# Tuning a minibinder, side chain by side chain

The target is a PD-(D/E)XK endonuclease-like domain-containing protein from Magnetobacterium.

Target sequence: MGLYVGHEFMTDEHATRGRYVHQACELLDKDDLDETDLDESLRGYVQAYKKFKAESGFKVDLIERRVCSQTYGYAGTLDRTGIINGVDSIIDIKSGVKQPCDALQTAAYMVALAEEKGWEARVRCQRFALYLSKDGMYKLQQHTDRTDKDVFLSALAVCKWKKENGLT

Starting minibinder: DKAPMAFLIIMVLILKEPFKKGLTPKQKKSFRKFAKSLGLTKKDFDKFKKMLKENGVKNVDVNWDEDQ

The predicted pose of the binder on its target:
Amino acid sequence: MGLYVGHEFMTDEHATRGRYVHQACELLDKDDLDETDLDESLRGYVQAYKKFKAESGFKVDLIERRVCSQTYGYAGTLDRTGIINGVDSIIDIKSGVKQPCDALQTAAYMVALAEEKGWEARVRCQRFALYLSKDGMYKLQQHTDRTDKDVFLSALAVCKWKKENGLT
Amino acid sequence: DKAPMAFLIIMVLILKEPFKKGLTPKQKKSFRKFAKSLGLTKKDFDKFKKMLKENGVKNVDVNWDEDQ
């Protein structure tokens, strides 16, 4: 799960656990999760996601949506869009510790989604990282730094420079 | 001194293997020009070099002003 930038650029999560948590939450939102057969190690994460949905009133819209920016040349899979308190929101689901790149990742998703939808610059959309814990708890971190987009685009430029100079 | 720490961390992750292997003189010249085009300062570059060393790149053979 992550962003792809010409070559694979993964802002990783622990790849195996993160993948299973994302799959379980996806199935839950699609009413396809068999919780009686759910691996014990995943139960706390699923409970955390349910708790988030109940407490925030999050109304899910898009689930695991592939997004692309033709303008900037990257793609990724956006975990969730939806509505929180009447406001369009992007939710990136995390099963690990907070990382500095998390805010850049949600900015990248927002840029690509806005391009696909033809959103004007003044359209308001919130960006969140949702940190799920194995103990059934969650933390919801809003990302509000307007420079996150520019920092992400700079990181893309580094990847492009690396490729152009035969360093991939 | 304007590059956020998150960007420097990501730049290290992207570039640590190339810098371990070592850049050619042409690549060093290209990198210096590229870094300046991003608006990085000498202070930002010095932080980047320090972080590369902390991440296992023992010899960082690129200087801010050196023409190679």
């Amino acid at each position: 799960m992550g962003l792809y930038v010409g070559h694979e650029f993964m802002t990783d999560e622990h790849a195996t656990r993160g993948r299973y948590v994302h799959q379980a939450c996806e199935l839950l939102d699609k009413d396809d999760l068999d919780e009686t057969d759910l691996d014990e190690s995943l139960r706390g994460y699923v409970q955390a996601y349910k708790k988030f949905k109940a407490e925030s009133g999050f109304k899910v819209d898009l689930i695991e949506r592939r997004v692309c920016s033709q303008t900037y040349g990257y793609a990724g899979t956006l975990d969730r869009t939806g509505i929180i308190n009447g406001v369009d929101s992007i939710i990136d689901i995390k099963s690990g510790v907070k990382q500095p790149c998390d805010a850049l990742q949600t900015a990248a998703y927002m840029v690509a989604l806005a391009e696909e939808k033809g959103w004007e610059a003044r359209v308001r959309c919130q960006r969140f990282a949702l940190y799920l814990s194995k103990d059934g708890m969650y933390k919801l971190q809003q990302h509000t730094d307007r420079t996150d987009k520019d920092v992400f685009l700079s990181a893309l430029a580094v990847c492009k420079w690396k490729k152009e100079n035969g360093l991939t | 001194d304007k590059a956020p720490m998150a960007f420097l961390i990501i730049m290290v992750l992207i570039l640590k293997e190339p810098f371990k292997k070592g850049l050619t003189p042409k690549q060093k010249k290209s990198f210096r020009k590229f870094a300046k085009s991003l608006g990085l300062t000498k202070k930002d570059f010095d932080k980047f070099k320090k972080m590369l060393k902390e991440n296992g790149v023992k010899n960082v053979d690129v200087n801010w002003d050196e023409d190679q």

All structures and binding changes here are computed from predicted interfaces, and none is measured.

## 1. P4T

The predicted verdict on P4T is inconsequential, so the starting design stays. The binder's P4, early in helix 1, rests against the target's V151. Threonine makes no consistent contact, and the binder's F7 also loses touch with V151. These contacts appear to add little.

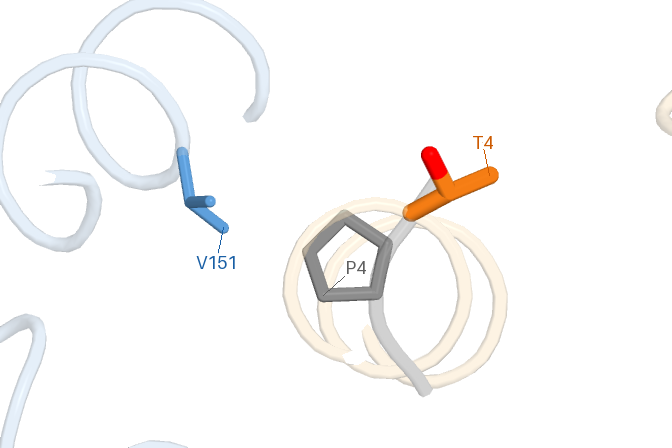
P4T beside target V151, with the old side chain gray, the new one orange and target residues blue, as in all the close-ups. These views use one predicted model apiece and draw its polar contacts as dashes; only those that persist from model to model count as bonds in the text.

## 2. I14V and L15I

When I14V and L15I are introduced, predicted binding declines sharply, and both are dropped. The model can no longer place the binder with confidence.

In the starting design, these helix 1 residues cover a broad patch. I14 touches target F9, V158 and C159 and has a backbone hydrogen bond to K162, while L15 meets target V158, W161 and K162. Valine is a carbon shorter than isoleucine, and isoleucine branches closer to the backbone than leucine. The patch may need a precise shape, though either substitution could be responsible.

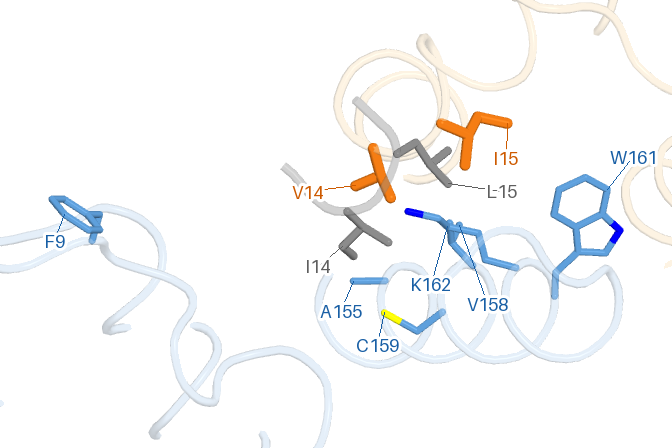
I14V and L15I among target F9, V158, C159, W161 and K162.

## 3. S30H

With S30H, the modelled complex seems far more loosely bound, and the substitution is discarded. The binder's S30, in helix 2, hydrogen-bonds to target W161 and N165, whereas the histidine variant has no reliable placement. Histidine can form hydrogen bonds too, but its ring probably cannot fit where the small hydroxyl sits.

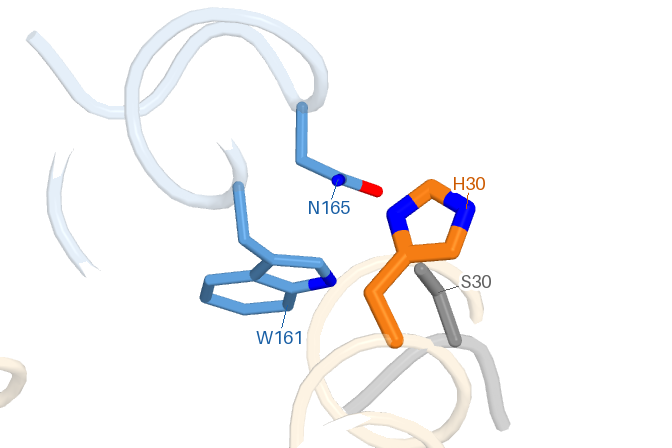
S30H near target W161 and N165, overlaid on the earlier design's pose.

## 4. S30L

S30L likely makes a much poorer binder than the best design so far, so serine stays. Again, no trustworthy binding arrangement emerges. Leucine adds bulk, and its side chain cannot hydrogen-bond to target W161 or N165. Together with histidine, it suggests a cramped, polar site.

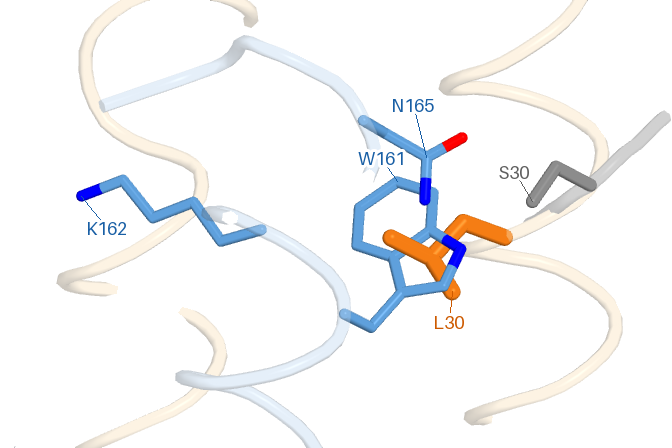
S30L overlaid on the earlier design's pose, beside target W161, K162 and N165.

## 5. L13R

Owing to L13R, the complex is predicted to strengthen, and this becomes the best design so far. The binder's L13, in helix 1, has no consistent partner on the target. Arginine just grazes target C101, while the binder's F7 loses its contact with target V151.

So faint a touch does not explain the gain. One possibility is that this position is partly exposed to water and suits a charged side chain better than a greasy one.

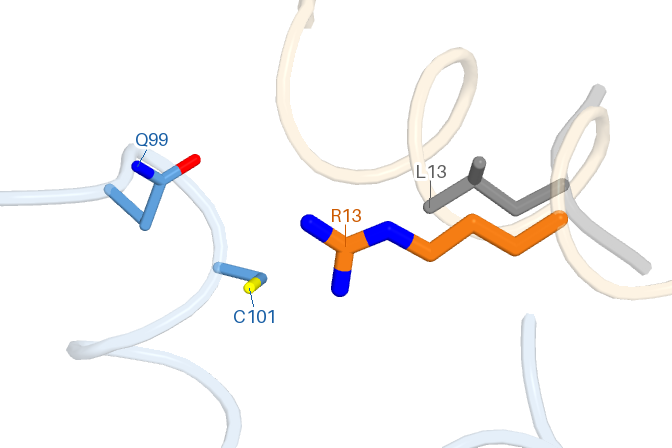
L13R near target Q99 and C101.

## 6. M11Q and S30N

The computed verdict on M11Q with S30N is strongly detrimental, and neither is kept. The binder's position on the target becomes uncertain.

M11, in helix 1, lies against target V158, and glutamine puts a polar amide at that nonpolar contact. Asparagine is polar like S30 but larger, so it may miss the geometry needed to bond with target W161 and N165. Position 30 is already a suspect, which leaves the cost of M11Q unknown.

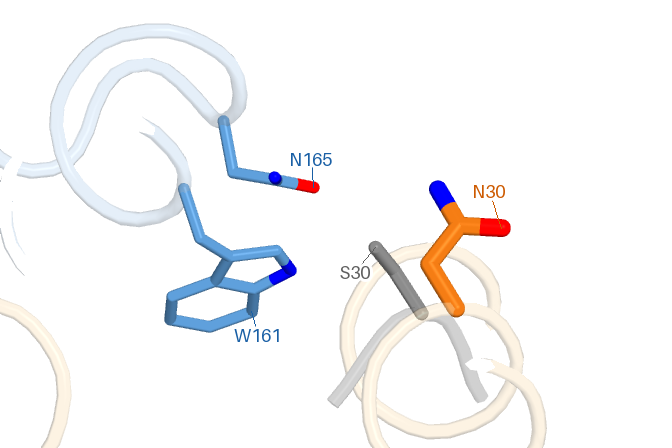
S30N beside target W161 and N165, overlaid on the earlier design's pose.

## 7. P4H and F7Q

When P4H and F7Q enter the best design so far, predicted binding declines, and the pair is set aside. Histidine gives up proline's contact with target V151. The binder's F7 spans target S154, A155 and V158, but glutamine reaches only S154, to which it forms a hydrogen bond.

Nearby in helix 1, A6 and I9 lose target P100, and I10 loses target C101. One new hydrogen bond seems not to make up for this much nonpolar contact, although the effects of the two substitutions cannot be separated.

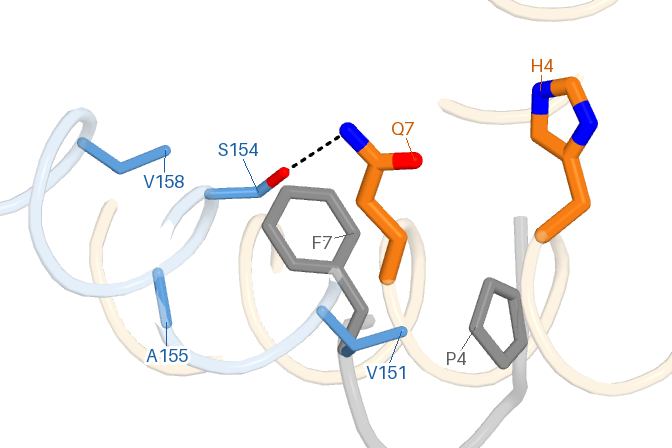
P4H and F7Q with target V151, S154, A155 and V158.

## 8. F31D

With F31D, the predicted complex seems much more loosely bound, so phenylalanine remains. The binder's F31, in helix 2, leans against the large ring of target W161. With aspartate there, the model finds no convincing way to seat the binder. A short, charged side chain likely strips away aromatic contact and is costly to bury beside tryptophan.

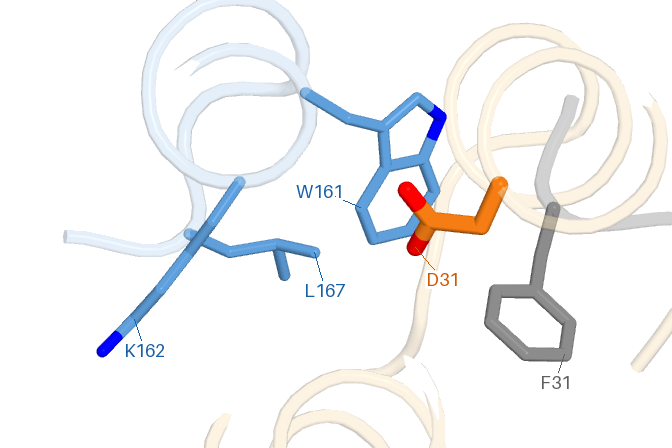
F31D overlaid on the earlier design's pose, near target W161, K162 and L167.

## 9. A6L and F7L

A6L and F7L together likely make a better binder, and both join L13R in the best design so far. The binder's A6 touches target P100 and L104, and the longer leucine keeps both while reaching V151 as well. At position 7, leucine holds on to target S154 and A155 but gives up V158.

Elsewhere, the binder's L38 in helix 2 gains target S154, while its I9 loses target P100. Growing one side chain and trimming its neighbor may let the helices settle more snugly. The credit belongs to the pair, since neither is tested alone.

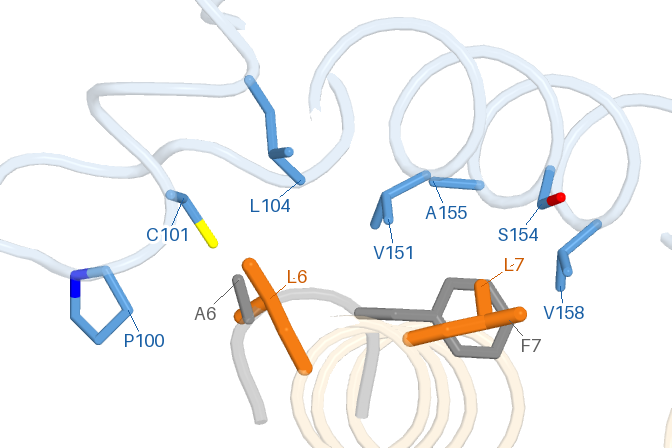
A6L and F7L among target P100, C101, L104, V151, S154, A155 and V158.

## 10. P4T

With P4T added to the updated design, the complex is predicted to hold as before, and the substitution is not carried forward. Here neither proline nor threonine keeps a contact with the target. The binder's L7 loses target A155 without evident cost. Two neutral results in different backgrounds suggest that position 4 contributes little.

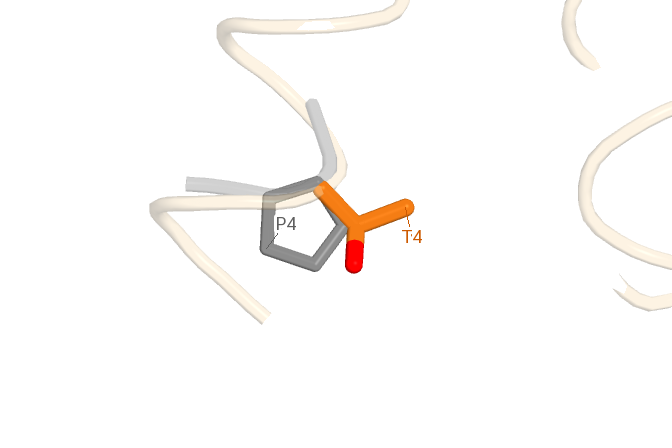
P4T, with no target residue close enough to be drawn.

## 11. L38Y

The modelled verdict on L38Y is detrimental, and leucine stays. The binder's L38 touches only target S154. Tyrosine keeps that contact, adds target A157 and hydrogen-bonds to the backbone of S154.

Locally that looks richer, but over in helix 1, I14 loses target F9. The larger ring may nudge the binder away from a more valuable contact, which is a reason to judge a substitution across the whole interface.

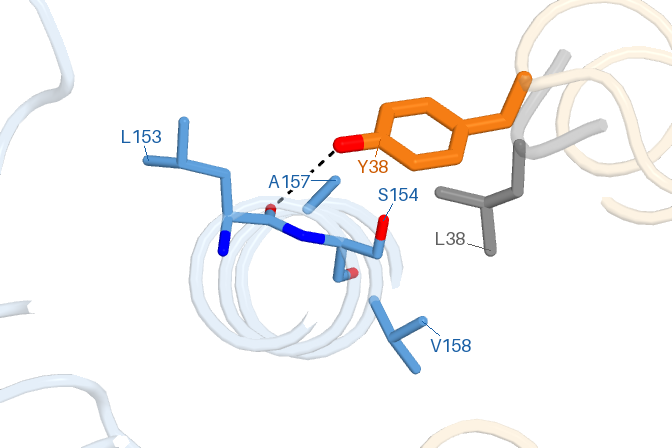
L38Y beside target L153, S154, A157 and V158.

## 12. L7Y

When L7Y is introduced into the best design so far, computed binding declines, so L7 is retained. Leucine contacts target S154 and A155, whereas tyrosine meets only S154. The binder's I14 picks up target A155, but its L38 loses target S154.

Phenylalanine sits here in earlier designs, so a ring can be accommodated. Tyrosine's extra hydroxyl, or crowding now that position 6 is leucine, may be the difficulty.

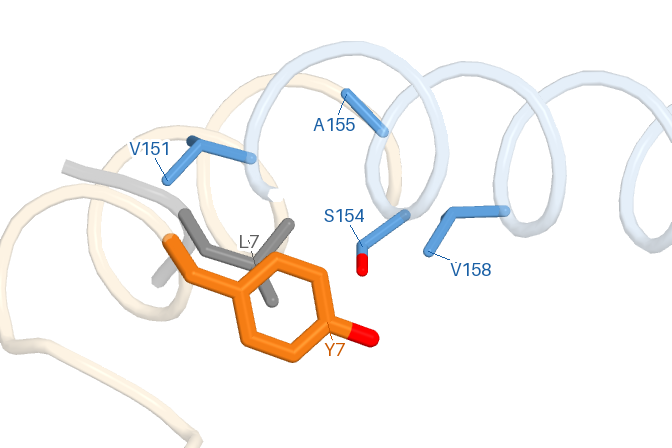
L7Y with target V151, S154, A155 and V158.

## 13. Q27Y and S30T

With Q27Y and S30T, the modelled complex seems far more loosely bound, and both are rejected. The binder has no dependable placement.

Q27, in helix 2, hydrogen-bonds to the backbone of target N165 and lies against L167, an arrangement a rigid tyrosine may not reproduce. S30 nestles against target W161 and bonds to both it and N165. Threonine keeps the hydroxyl, but its extra methyl could crowd the site. Either change, or both, may account for the loss.

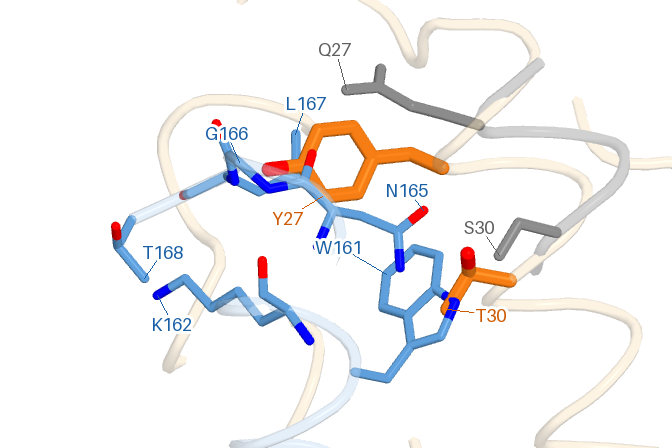
Q27Y and S30T overlaid on the earlier design's pose, near target W161, K162, N165 and L167.

## 14. L6F and L38I

L6F with L38I likely gives a poorer binder than the best design so far, and both leucines stay. The binder's L6 reaches target P100, L104 and V151, but phenylalanine keeps only P100. Isoleucine at 38 trades target S154 for glancing contacts with A157 and V158.

Both replacements are hydrophobic, so shape is the likelier problem, though the blame cannot be assigned to either one.

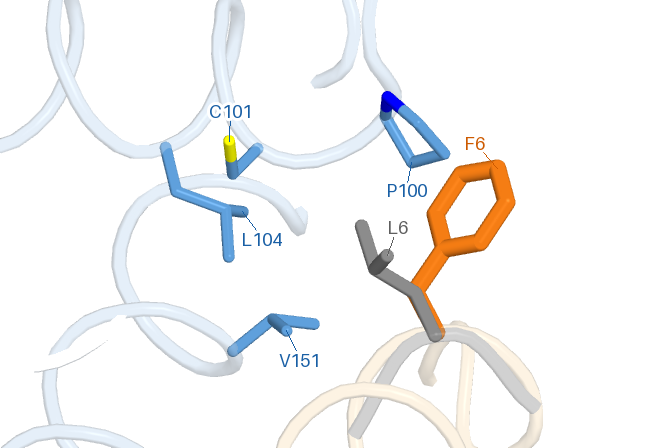
L6F among target P100, C101, L104 and V151.

## 15. R13E and E66D

With R13E and E66D, the complex is expected to stay as tightly bound as before, and the best design so far is unchanged. In that design, the binder's R13 lies against target F9 and hydrogen-bonds to its backbone. Glutamate makes no lasting contact. Position 66, in a binder loop, has no regular target partner with either side chain.

Unless E66D masks a loss, arginine's contacts and positive charge seem dispensable. That fits the idea that the earlier gain comes from replacing leucine with something polar.

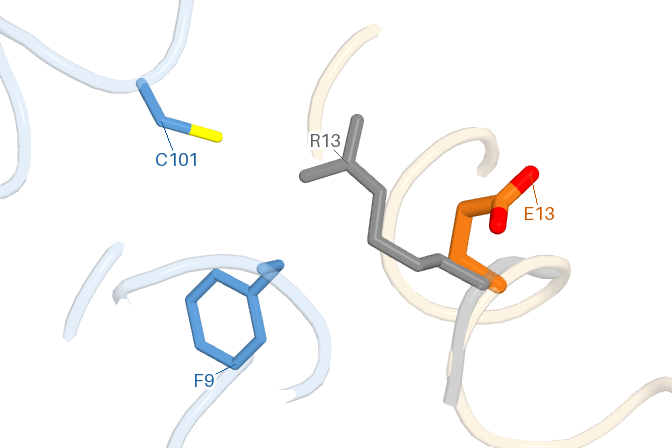
R13E near target F9 and C101.

## 16. S30N and F31Y

The predicted verdict on S30N with F31Y is strongly detrimental, and neither is adopted. The model cannot settle on a bound arrangement.

Both binder positions normally touch target W161, with S30 also hydrogen-bonding to it and to N165. Tyrosine preserves the ring at 31 but adds a hydroxyl that may be hard to accommodate. Every variant lacking S30 fares very badly, however, so this result says little about F31Y itself.

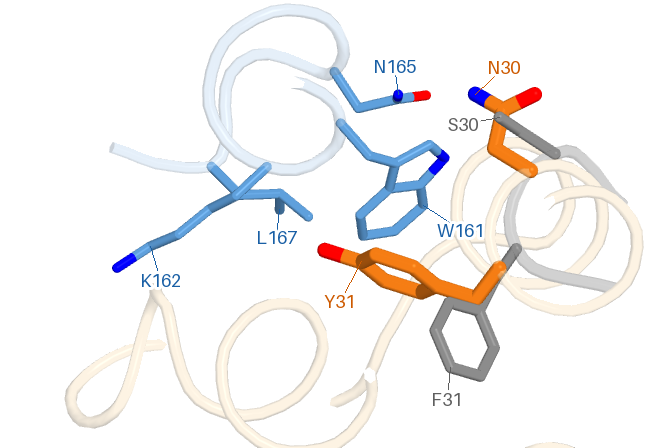
S30N and F31Y overlaid on the earlier design's pose, with target W161, K162, N165 and L167.

## The resulting design

The best design overall is design 9, carrying A6L, F7L and L13R. It is predicted to bind far better than the starting design, with a confidently modelled interface.

Final sequence: DKAPMLLLIIMVRILKEPFKKGLTPKQKKSFRKFAKSLGLTKKDFDKFKKMLKENGVKNVDVNWDEDQ

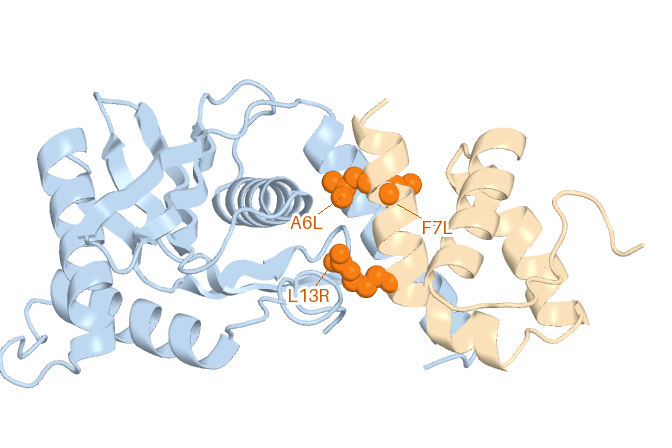
The whole final complex, with the target pale blue, the binder pale orange and side chains that differ from the start as orange spheres.

## What this target wants

The predictions favor close nonpolar cover along the target helix running from V151 to N165. The binder's M11, I14, L15, F31 and F34 surround target V158 and W161, while I10 and I14 reach target F9, and P18 and L23 meet target L167. Of these, only F31 is changed alone, and it does not tolerate aspartate. Shrinking I14 while reshaping L15 is also heavily disfavored.

The clearest polar preference is for a small serine at binder position 30, bonding to target W161 and N165, with Q27 adding a bond to the N165 backbone. Every larger replacement for S30, alone or paired, is predicted to bind far worse.

Toward target P100, L104, V151 and S154, the predictions favor leucines at binder positions 6, 7 and 38. They disfavor tyrosine at 7 or 38, and new hydrogen bonds that come at the expense of nonpolar contact. Position 13 appears to suit either charge, and position 4 accepts proline or threonine equally well.